Target, a DUF4428 domain-containing protein from Bombilactobacillus mellifer (possibly one domain of it): MKQCILCHCRLGLVKFKSRAGWVCKQCYALVSLNYTQTITNLDWPQLQALYHQQTARQTLEPQEFVITRRINQYILLDDTHQLLCLPNNVKFSGAELAPEYFQYHMLRQSYLEQQTRTQASLVCKNIIVQLKFQDTATVQQRAIVLVPKPIDIHSLIYATQLKVAHQLLATLHQIATPS

Starting binder, a 70-residue minibinder: QDVDDDFQELLKLLHKIKKNGASEKLMKKGAKIIKKMMKKISEEDTSELLDLIGEFSPKLHRYFIEHMAQ

Co-folded model of the target and the binder:
Amino acid sequence: MKQCILCHCRLGLVKFKSRAGWVCKQCYALVSLNYTQTITNLDWPQLQALYHQQTARQTLEPQEFVITRRINQYILLDDTHQLLCLPNNVKFSGAELAPEYFQYHMLRQSYLEQQTRTQASLVCKNIIVQLKFQDTATVQQRAIVLVPKPIDIHSLIYATQLKVAHQLLATLHQIATPS
Amino acid sequence: QDVDDDFQELLKLLHKIKKNGASEKLMKKGAKIIKKMMKKISEEDTSELLDLIGEFSPKLHRYFIEHMAQ
Repeated sequence: MKQCILCHCRLGLVKFKSRAGWVCKQCYALVSLNYTQTITNLDWPQLQALYHQQTARQTLEPQEFVITRRINQYILLDDTHQLLCLPNNVKFSGAELAPEYFQYHMLRQSYLEQQTRTQASLVCKNIIVQLKFQDTATVQQRAIVLVPKPIDIHSLIYATQLKVAHQLLATLHQIATPS
Repeated sequence: QDVDDDFQELLKLLHKIKKNGASEKLMKKGAKIIKKMMKKISEEDTSELLDLIGEFSPKLHRYFIEHMAQ
């Protein structure tokens, strides 16, 4: 079976070809400089150099934030420092807004919010995960929008995005402090 | 030929969007490739594909969800 030449994980549909072999998405993000370049023409020494350079840079620069878990584009987690990053929440609509960071203990509540619209015989729903943070008296609310407008609940896209929403909620529940 | 060829075509388009910026023409083309691939792949592979697209090009991901998810 095909394996990533850098991390040796098994490869499925999403894989990236180089002169030296196949690379997984996680390693590709590193050696493609966050998707800004291709690796098709890179050989093994070049890939190794990029991989080590980017891994060392990650260790030094993110001493304050080390990605230990990721759920799609929606959240990044640093379990070492107990920090959550929202890189592309609702506030990132079209505009390139800065990522926001929250400590795990600030997360007080997370829940699924859906609006339902019935059109003819079709039941349609959107999918939003709401997060409430509180560190002092001030409550901050953020939304992770997985399906912005209602779509057919029987569609493959709805099923796919709903699974991600449940994965988000399970992870957010796990990192939240009991109240 | 099949789904791997479609993925390579999509990958080229994703890099073009990253380098040159998004346009309606590129968004429509990308959405069509994604829809074509989704007819040929499993639900798990669809999730993996959409995850990649969301990381690579949030604009294309949003366009696809809003315009082609029917």

The site on the target includes a nonpolar patch at L13, V14 and F16, a region of mixed chemistry around K25, Y35, R70 and Q73, and a helix bearing L156, I157, T160 and Q161. The binder has four helices, and all its replacements are made on the working design, the best one so far. Every structure and binding outcome here comes from prediction, with nothing measured.

What does E48D+E55W+F56I, all in the binder's third helix, do to the starting design?

Result: Computed binding goes up, and this variant becomes the working design. E55 formed salt bridges with target K25 and R70 and a hydrogen bond to Y35. W55 gives these up and lays its broad ring against target Y35, R70, Q73 and L76. Meanwhile D48 gains a salt bridge to target K25, and binder D51 gains one to R70. I56 touches target Y35 as F56 did. The gain may come from adding packing while other acids pair with the charges, but no single replacement can claim it.

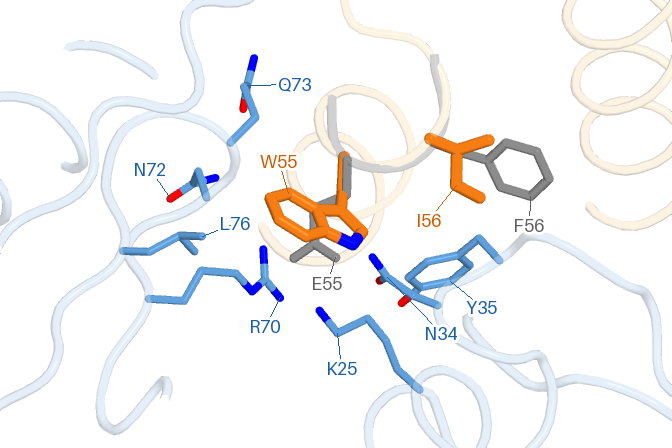
E55W and F56I near target K25, Y35, R70, Q73 and L76, with old side chains gray, new ones orange and target residues blue. Here and below, any dashes link polar atoms that lie close in one sampled model; only those that persist from model to model count as bonds in the text.

How does H61P, in the fourth helix, fare?

Result: Computed binding falls sharply, and the binder can no longer be placed reliably. H61 made a hydrogen bond to target Q73. Proline cannot supply that bond and also lacks the backbone NH that a helix uses, so either loss could be responsible.

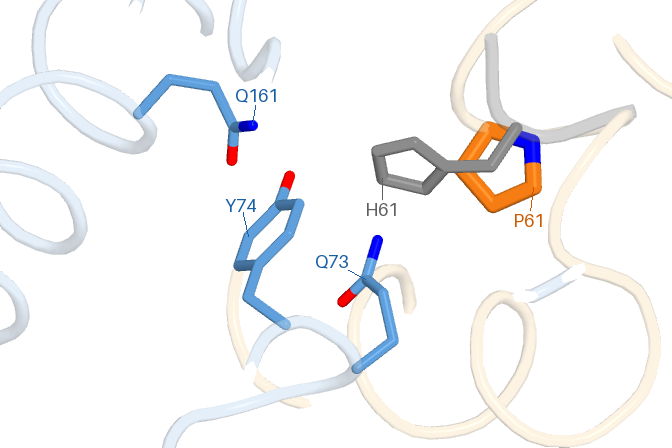
H61P beside target Q73, Y74 and Q161.

What follows from F7N+K18R in the first helix, joined by W55R?

Result: Computed binding goes down. N7 trades the packing of F7 on target V14 for a hydrogen bond to the backbone of target K15, and R18 bonds to the backbone of target Y35. R55 still touches target Y35 and R70, but leaves Q73 and L76 and brings positive charge close to K25 and R70. Binder D51 also loses its bonds to target R70 and N72. Repulsion and lost packing plausibly outweigh the new bonds.

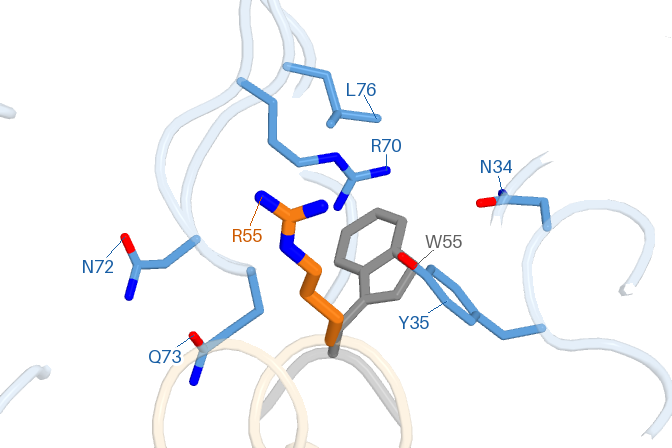
W55R among target Y35, R70, N72, Q73 and L76.

Where does E24D+L50K+K59A, spread over three helices, take the design?

Result: Far down in computed binding, with no dependable model of the complex. In the working design, L50 rests on target T160 and K59 lies along target K91 and F92, while E24 only grazes F92. Lysine puts a charge in place of a nonpolar contact, and alanine removes most of a long side chain. Either might be costly.

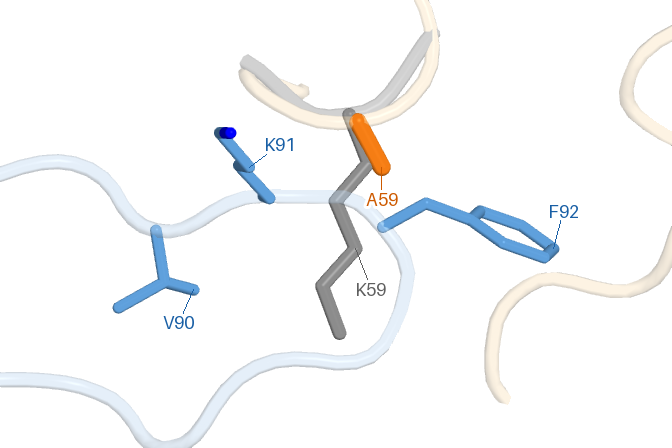
K59A near target V90, K91 and F92, with the variant laid onto the earlier design's pose.

What happens with W55E+I65L, which restores the original glutamate and swaps an isoleucine for its isomer?

Result: Computed binding drops steeply, and the binder's position becomes uncertain. The tryptophan's packing around target Y35 and L76 is removed, and the side chain against target V147 and Q161 changes shape. The starting design had a defined pose with E55, so the glutamate's effect probably depends on its neighbors, or I65L contributes.

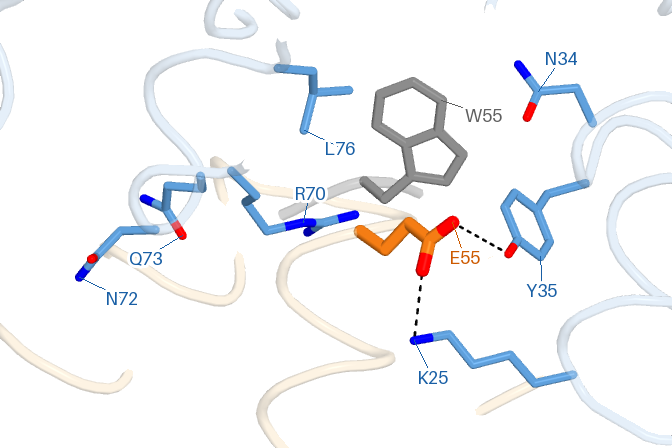
W55E with target K25, Y35, R70, Q73 and L76.

How does the binder respond to L52F+R62E+A69G?

Result: There is a large fall in computed binding, and no trustworthy pose emerges. L52 sits among target V14, F16, K25 and Y35, where a rigid ring may not fit. R62 packed on target P148, and A69, near the binder's end, on target I151 and I157. Reversing a charge and removing a methyl group could each add to the loss.

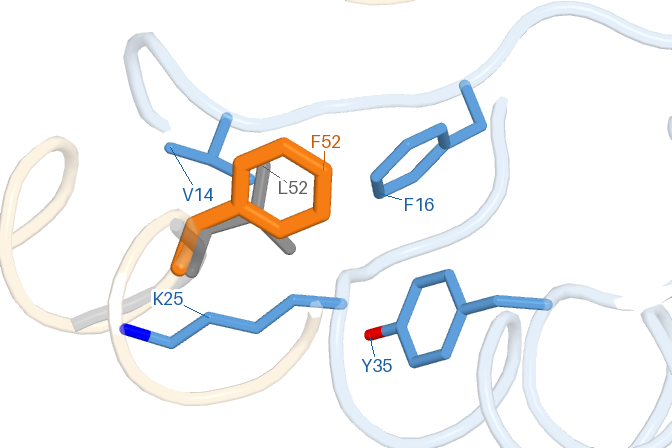
L52F amid target V14, F16, K25 and Y35.

What is the effect of D48Y+H61S, enlarging one side chain and shrinking another?

Result: Computed binding goes down heavily, leaving the arrangement of the complex in doubt. Tyrosine cannot keep the salt bridge from D48 to target K25, and serine may be too short to reach target Q73 as H61 did. Serine disturbs a helix less than proline, so the two variants at position 61 together hint that the histidine's contact matters.

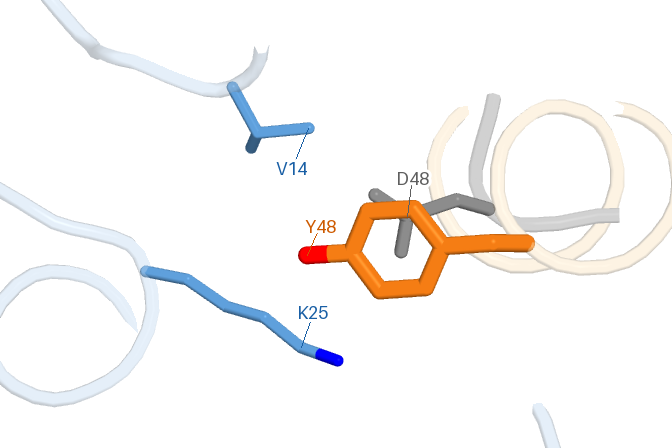
D48Y next to target V14 and K25.

And D45E+A69L, which lengthens a side chain early in the third helix and another in the tail?

Result: A steep decline in computed binding follows, without a convincing placement. D45 touched target L13, a nonpolar partner with little to offer a longer acid. Leucine suits target I151 and I157 chemically but may need more room than A69 had. The contacts do not settle the cause.

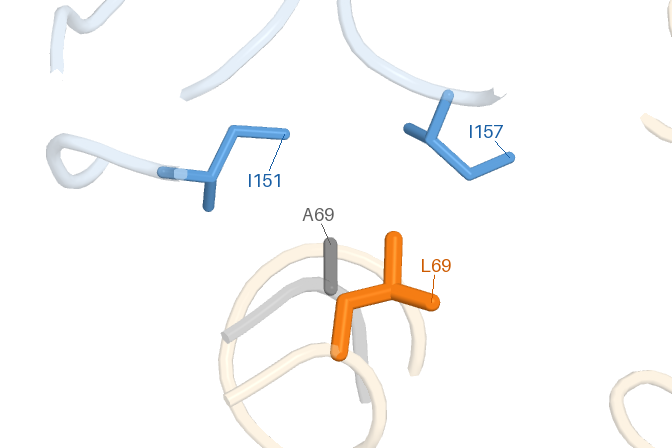
A69L facing target I151 and I157.

What comes of W55Y, one aromatic residue for another?

Result: Computed binding plunges, and the prediction finds no reliable fit. This single replacement isolates position 55. Tyrosine is smaller and ends in a polar hydroxyl, so it probably cannot cover target Y35, R70, Q73 and L76 as tryptophan's fused rings do. Being aromatic is not enough here.

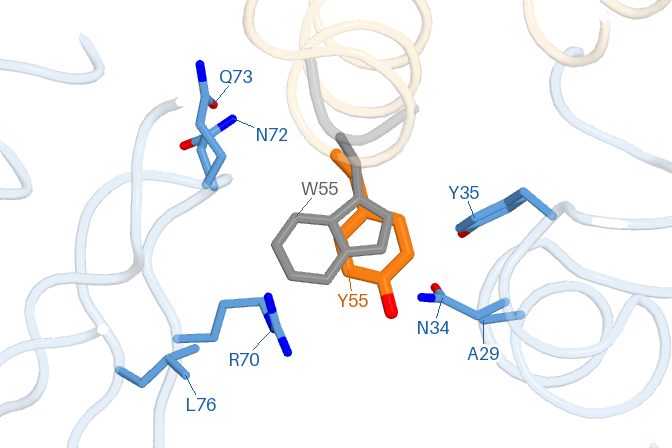
W55Y surrounded by target Y35, R70, N72, Q73 and L76.

How do the charge changes in D4R+I65E play out?

Result: They send computed binding far down, with the pose unresolved. D4 formed a salt bridge with target K15, which arginine would be expected to repel. E65 puts a charge where isoleucine packed against target V147 and Q161, and shielding a charge from water is costly. Both are plausible causes.

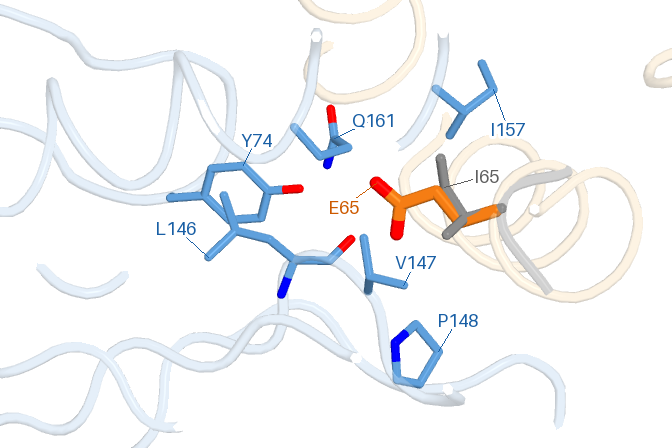
I65E near target V147, P148, I157 and Q161, with the variant laid onto the earlier design's pose.

What does D45A+T46L do at the start of the third helix?

Result: Computed binding rises, so the working design takes on both replacements. A45 has no consistent target contact in this model, whereas D45 touched L13. L46 meets target L156 as T46 did, now with a larger, fully nonpolar side chain, and binder M38 loses its contact with L156. A better nonpolar match may explain the rise, as may the greater ease with which alanine and leucine form a helix.

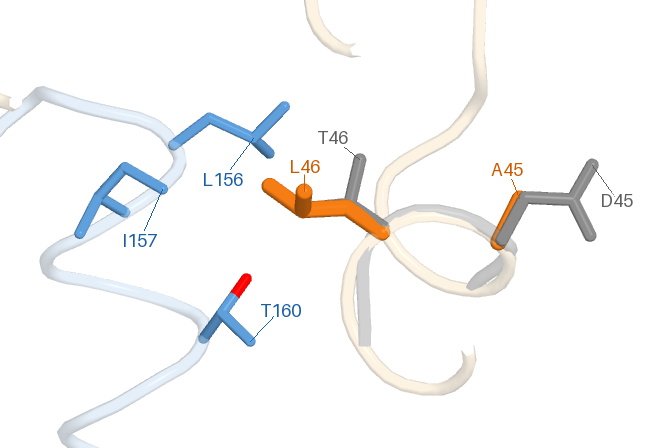
T46L and D45A with target L156, I157 and T160, the old binder laid onto the new pose.

How does L11V+E43M+S57A compare with the working design?

Result: Computed binding is lower. V11 gains a contact with target F16, M43 extends from target L156 to A159 and T160, and position 57 still has no regular partner. These contacts do not explain the decline. One possibility is that methionine forfeits the salt bridge to target K163 that E43 shows in some models.

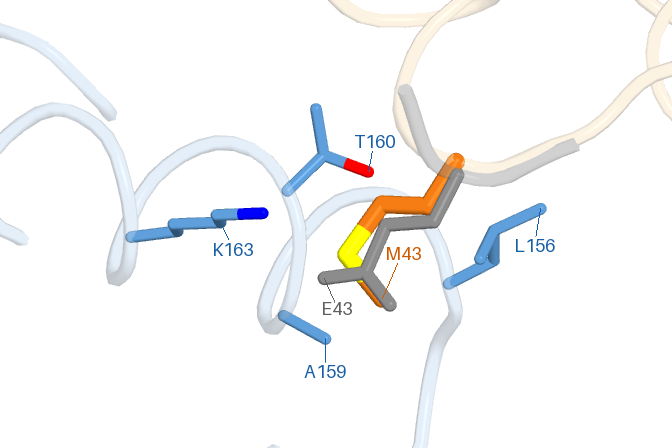
E43M by target L156, A159, T160 and K163, the old binder laid onto the new pose.

What about G54L+W55Q, at neighboring positions in the third helix?

Result: Computed binding goes down by a wide margin. L54 packs on target Q73 and Y74, where glycine made scant contact. Q55 forms hydrogen bonds to target Y35, Q73 and the backbone of K25, but gives up packing on R70 and L76. The links from binder D51 to target R70 and from binder H61 to target Q73 also vanish. The new bonds apparently do not repay these losses, and the leucine's bulk may share the blame.

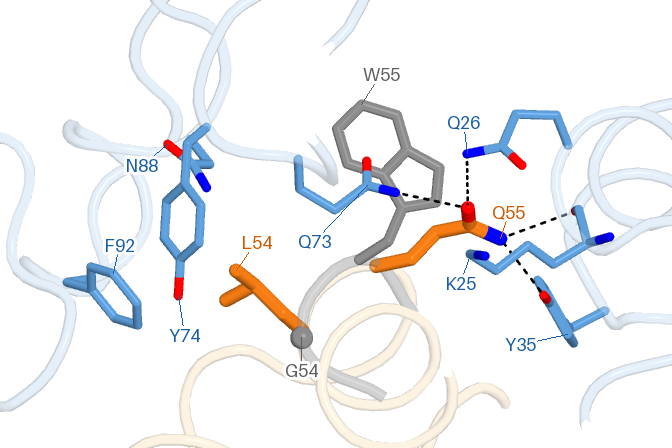
W55Q and G54L near target K25, Y35, Q73 and Y74, the old binder laid onto the new pose.

Which way does L46I+R62E, an isomer swap and a charge reversal, move the prediction?

Result: Computed binding declines greatly. I46 still touches target L156. E62 packs on target K91 and bonds to the backbone of F92, whereas R62 has no persistent partner in this comparison. The contacts leave the fall unexplained. Isoleucine, branched close to the backbone, may suit the helix less than leucine, though R62E has now appeared in two variants with large losses.

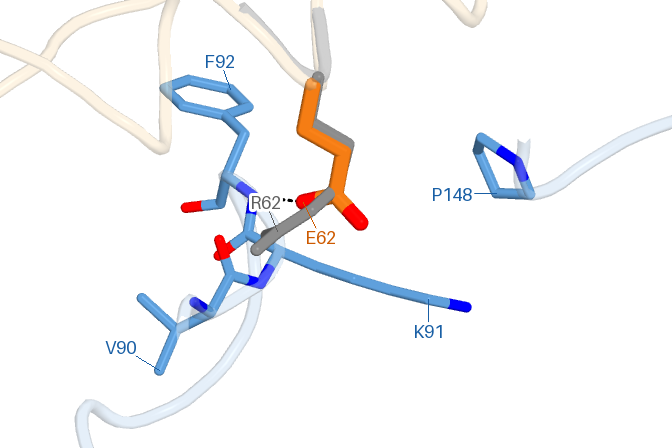
R62E with target V90, K91, F92 and P148, the old binder laid onto the new pose.

What results from D4E+M38V, in the first and second helices?

Result: Up goes computed binding, and the pair enters the working design. V38 touches target I157 as M38 did, and neither acid at position 4 holds a steady contact in this comparison. The contacts show no reason for the gain, although a compact valine might sit more easily beside target I157.

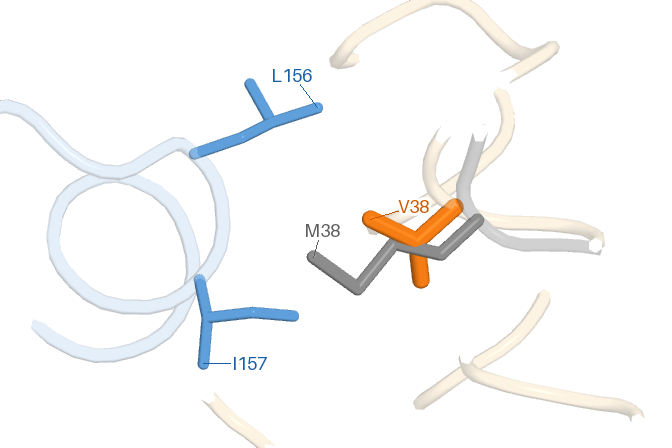
M38V beside target L156 and I157.

How does I65M, in the fourth helix, turn out?

Result: Computed binding goes up, and M65 joins the working design. I65 packed on target V147 and Q161. M65 keeps Q161 and exchanges V147 for P148 and I157, while binder A69 loses touch with I157. The gain belongs to this single replacement. A flexible, unbranched nonpolar chain probably follows this surface better, a reading consistent with the losses in variants carrying leucine or glutamate here.

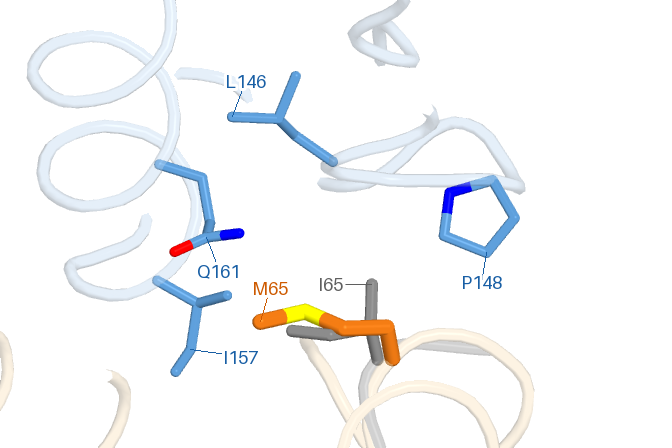
I65M among target L146, P148, I157 and Q161, the old binder laid onto the new pose.

What happens when L46N+L49A+L50V replaces three leucines in the third helix?

Result: Computed binding falls a long way, and no credible pose remains. In the working design, L46 lies against target L156, I157 and T160, L49 against V14, and L50 against T160. Smaller or more polar side chains probably weaken packing on two patches at once, and may destabilize the helix too.

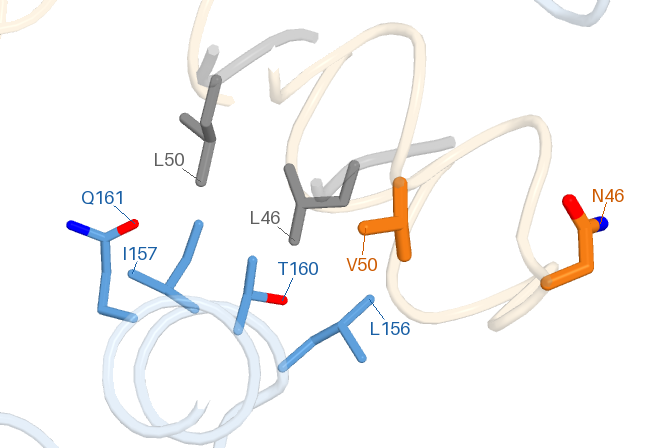
L50V and L46N near target L156, I157, T160 and Q161, with the variant laid onto the earlier design's pose.

The best design overall carries D4E+M38V+D45A+T46L+E48D+E55W+F56I+I65M. Its computed binding is far above that of the starting design, and its interface is predicted with confidence.

Final sequence: QDVEDDFQELLKLLHKIKKNGASEKLMKKGAKIIKKMVKKISEEALSDLLDLIGWISPKLHRYFMEHMAQ

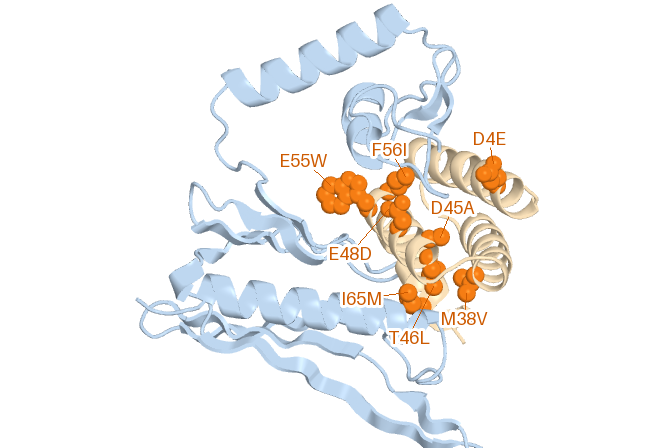
The final complex, target pale blue and binder pale orange, with side chains that differ from the start as orange spheres.

Against this target, the predictions favor nonpolar side chains of the right shape, supported by well-placed acids. The best-supported choices are tryptophan at binder position 55, against target Y35, R70, Q73 and L76, and methionine at 65, against target P148, I157 and Q161. Histidine at 61 is also favored, bonding to target Q73.

The other preferences rest on combined replacements or on contacts alone. Binder L46, L50, V38 and F64 cover the target helix from L156 to T160, while binder F7, L11, L49 and L52 cover the patch at target V14 and F16. Acids at binder positions 48 and 51 pair with target K25, and D51 also with R70. In the final model, binder E4 and E43 pair with target K15 and K163, and binder K59 packs on target K91 and F92 while pairing with E96.

The predictions disfavor tyrosine at binder position 55 and proline at 61. Less certainly, they argue against polar or charged residues at 55, positive charge near target K15, K25 or R70, and charges at binder packing positions 50 and 65. They also caution against glutamate at 62, resizing L52 or A69, and shrinking the third helix's leucines. Extra contacts alone are a poor guide, since several variants gain them while computed binding goes down.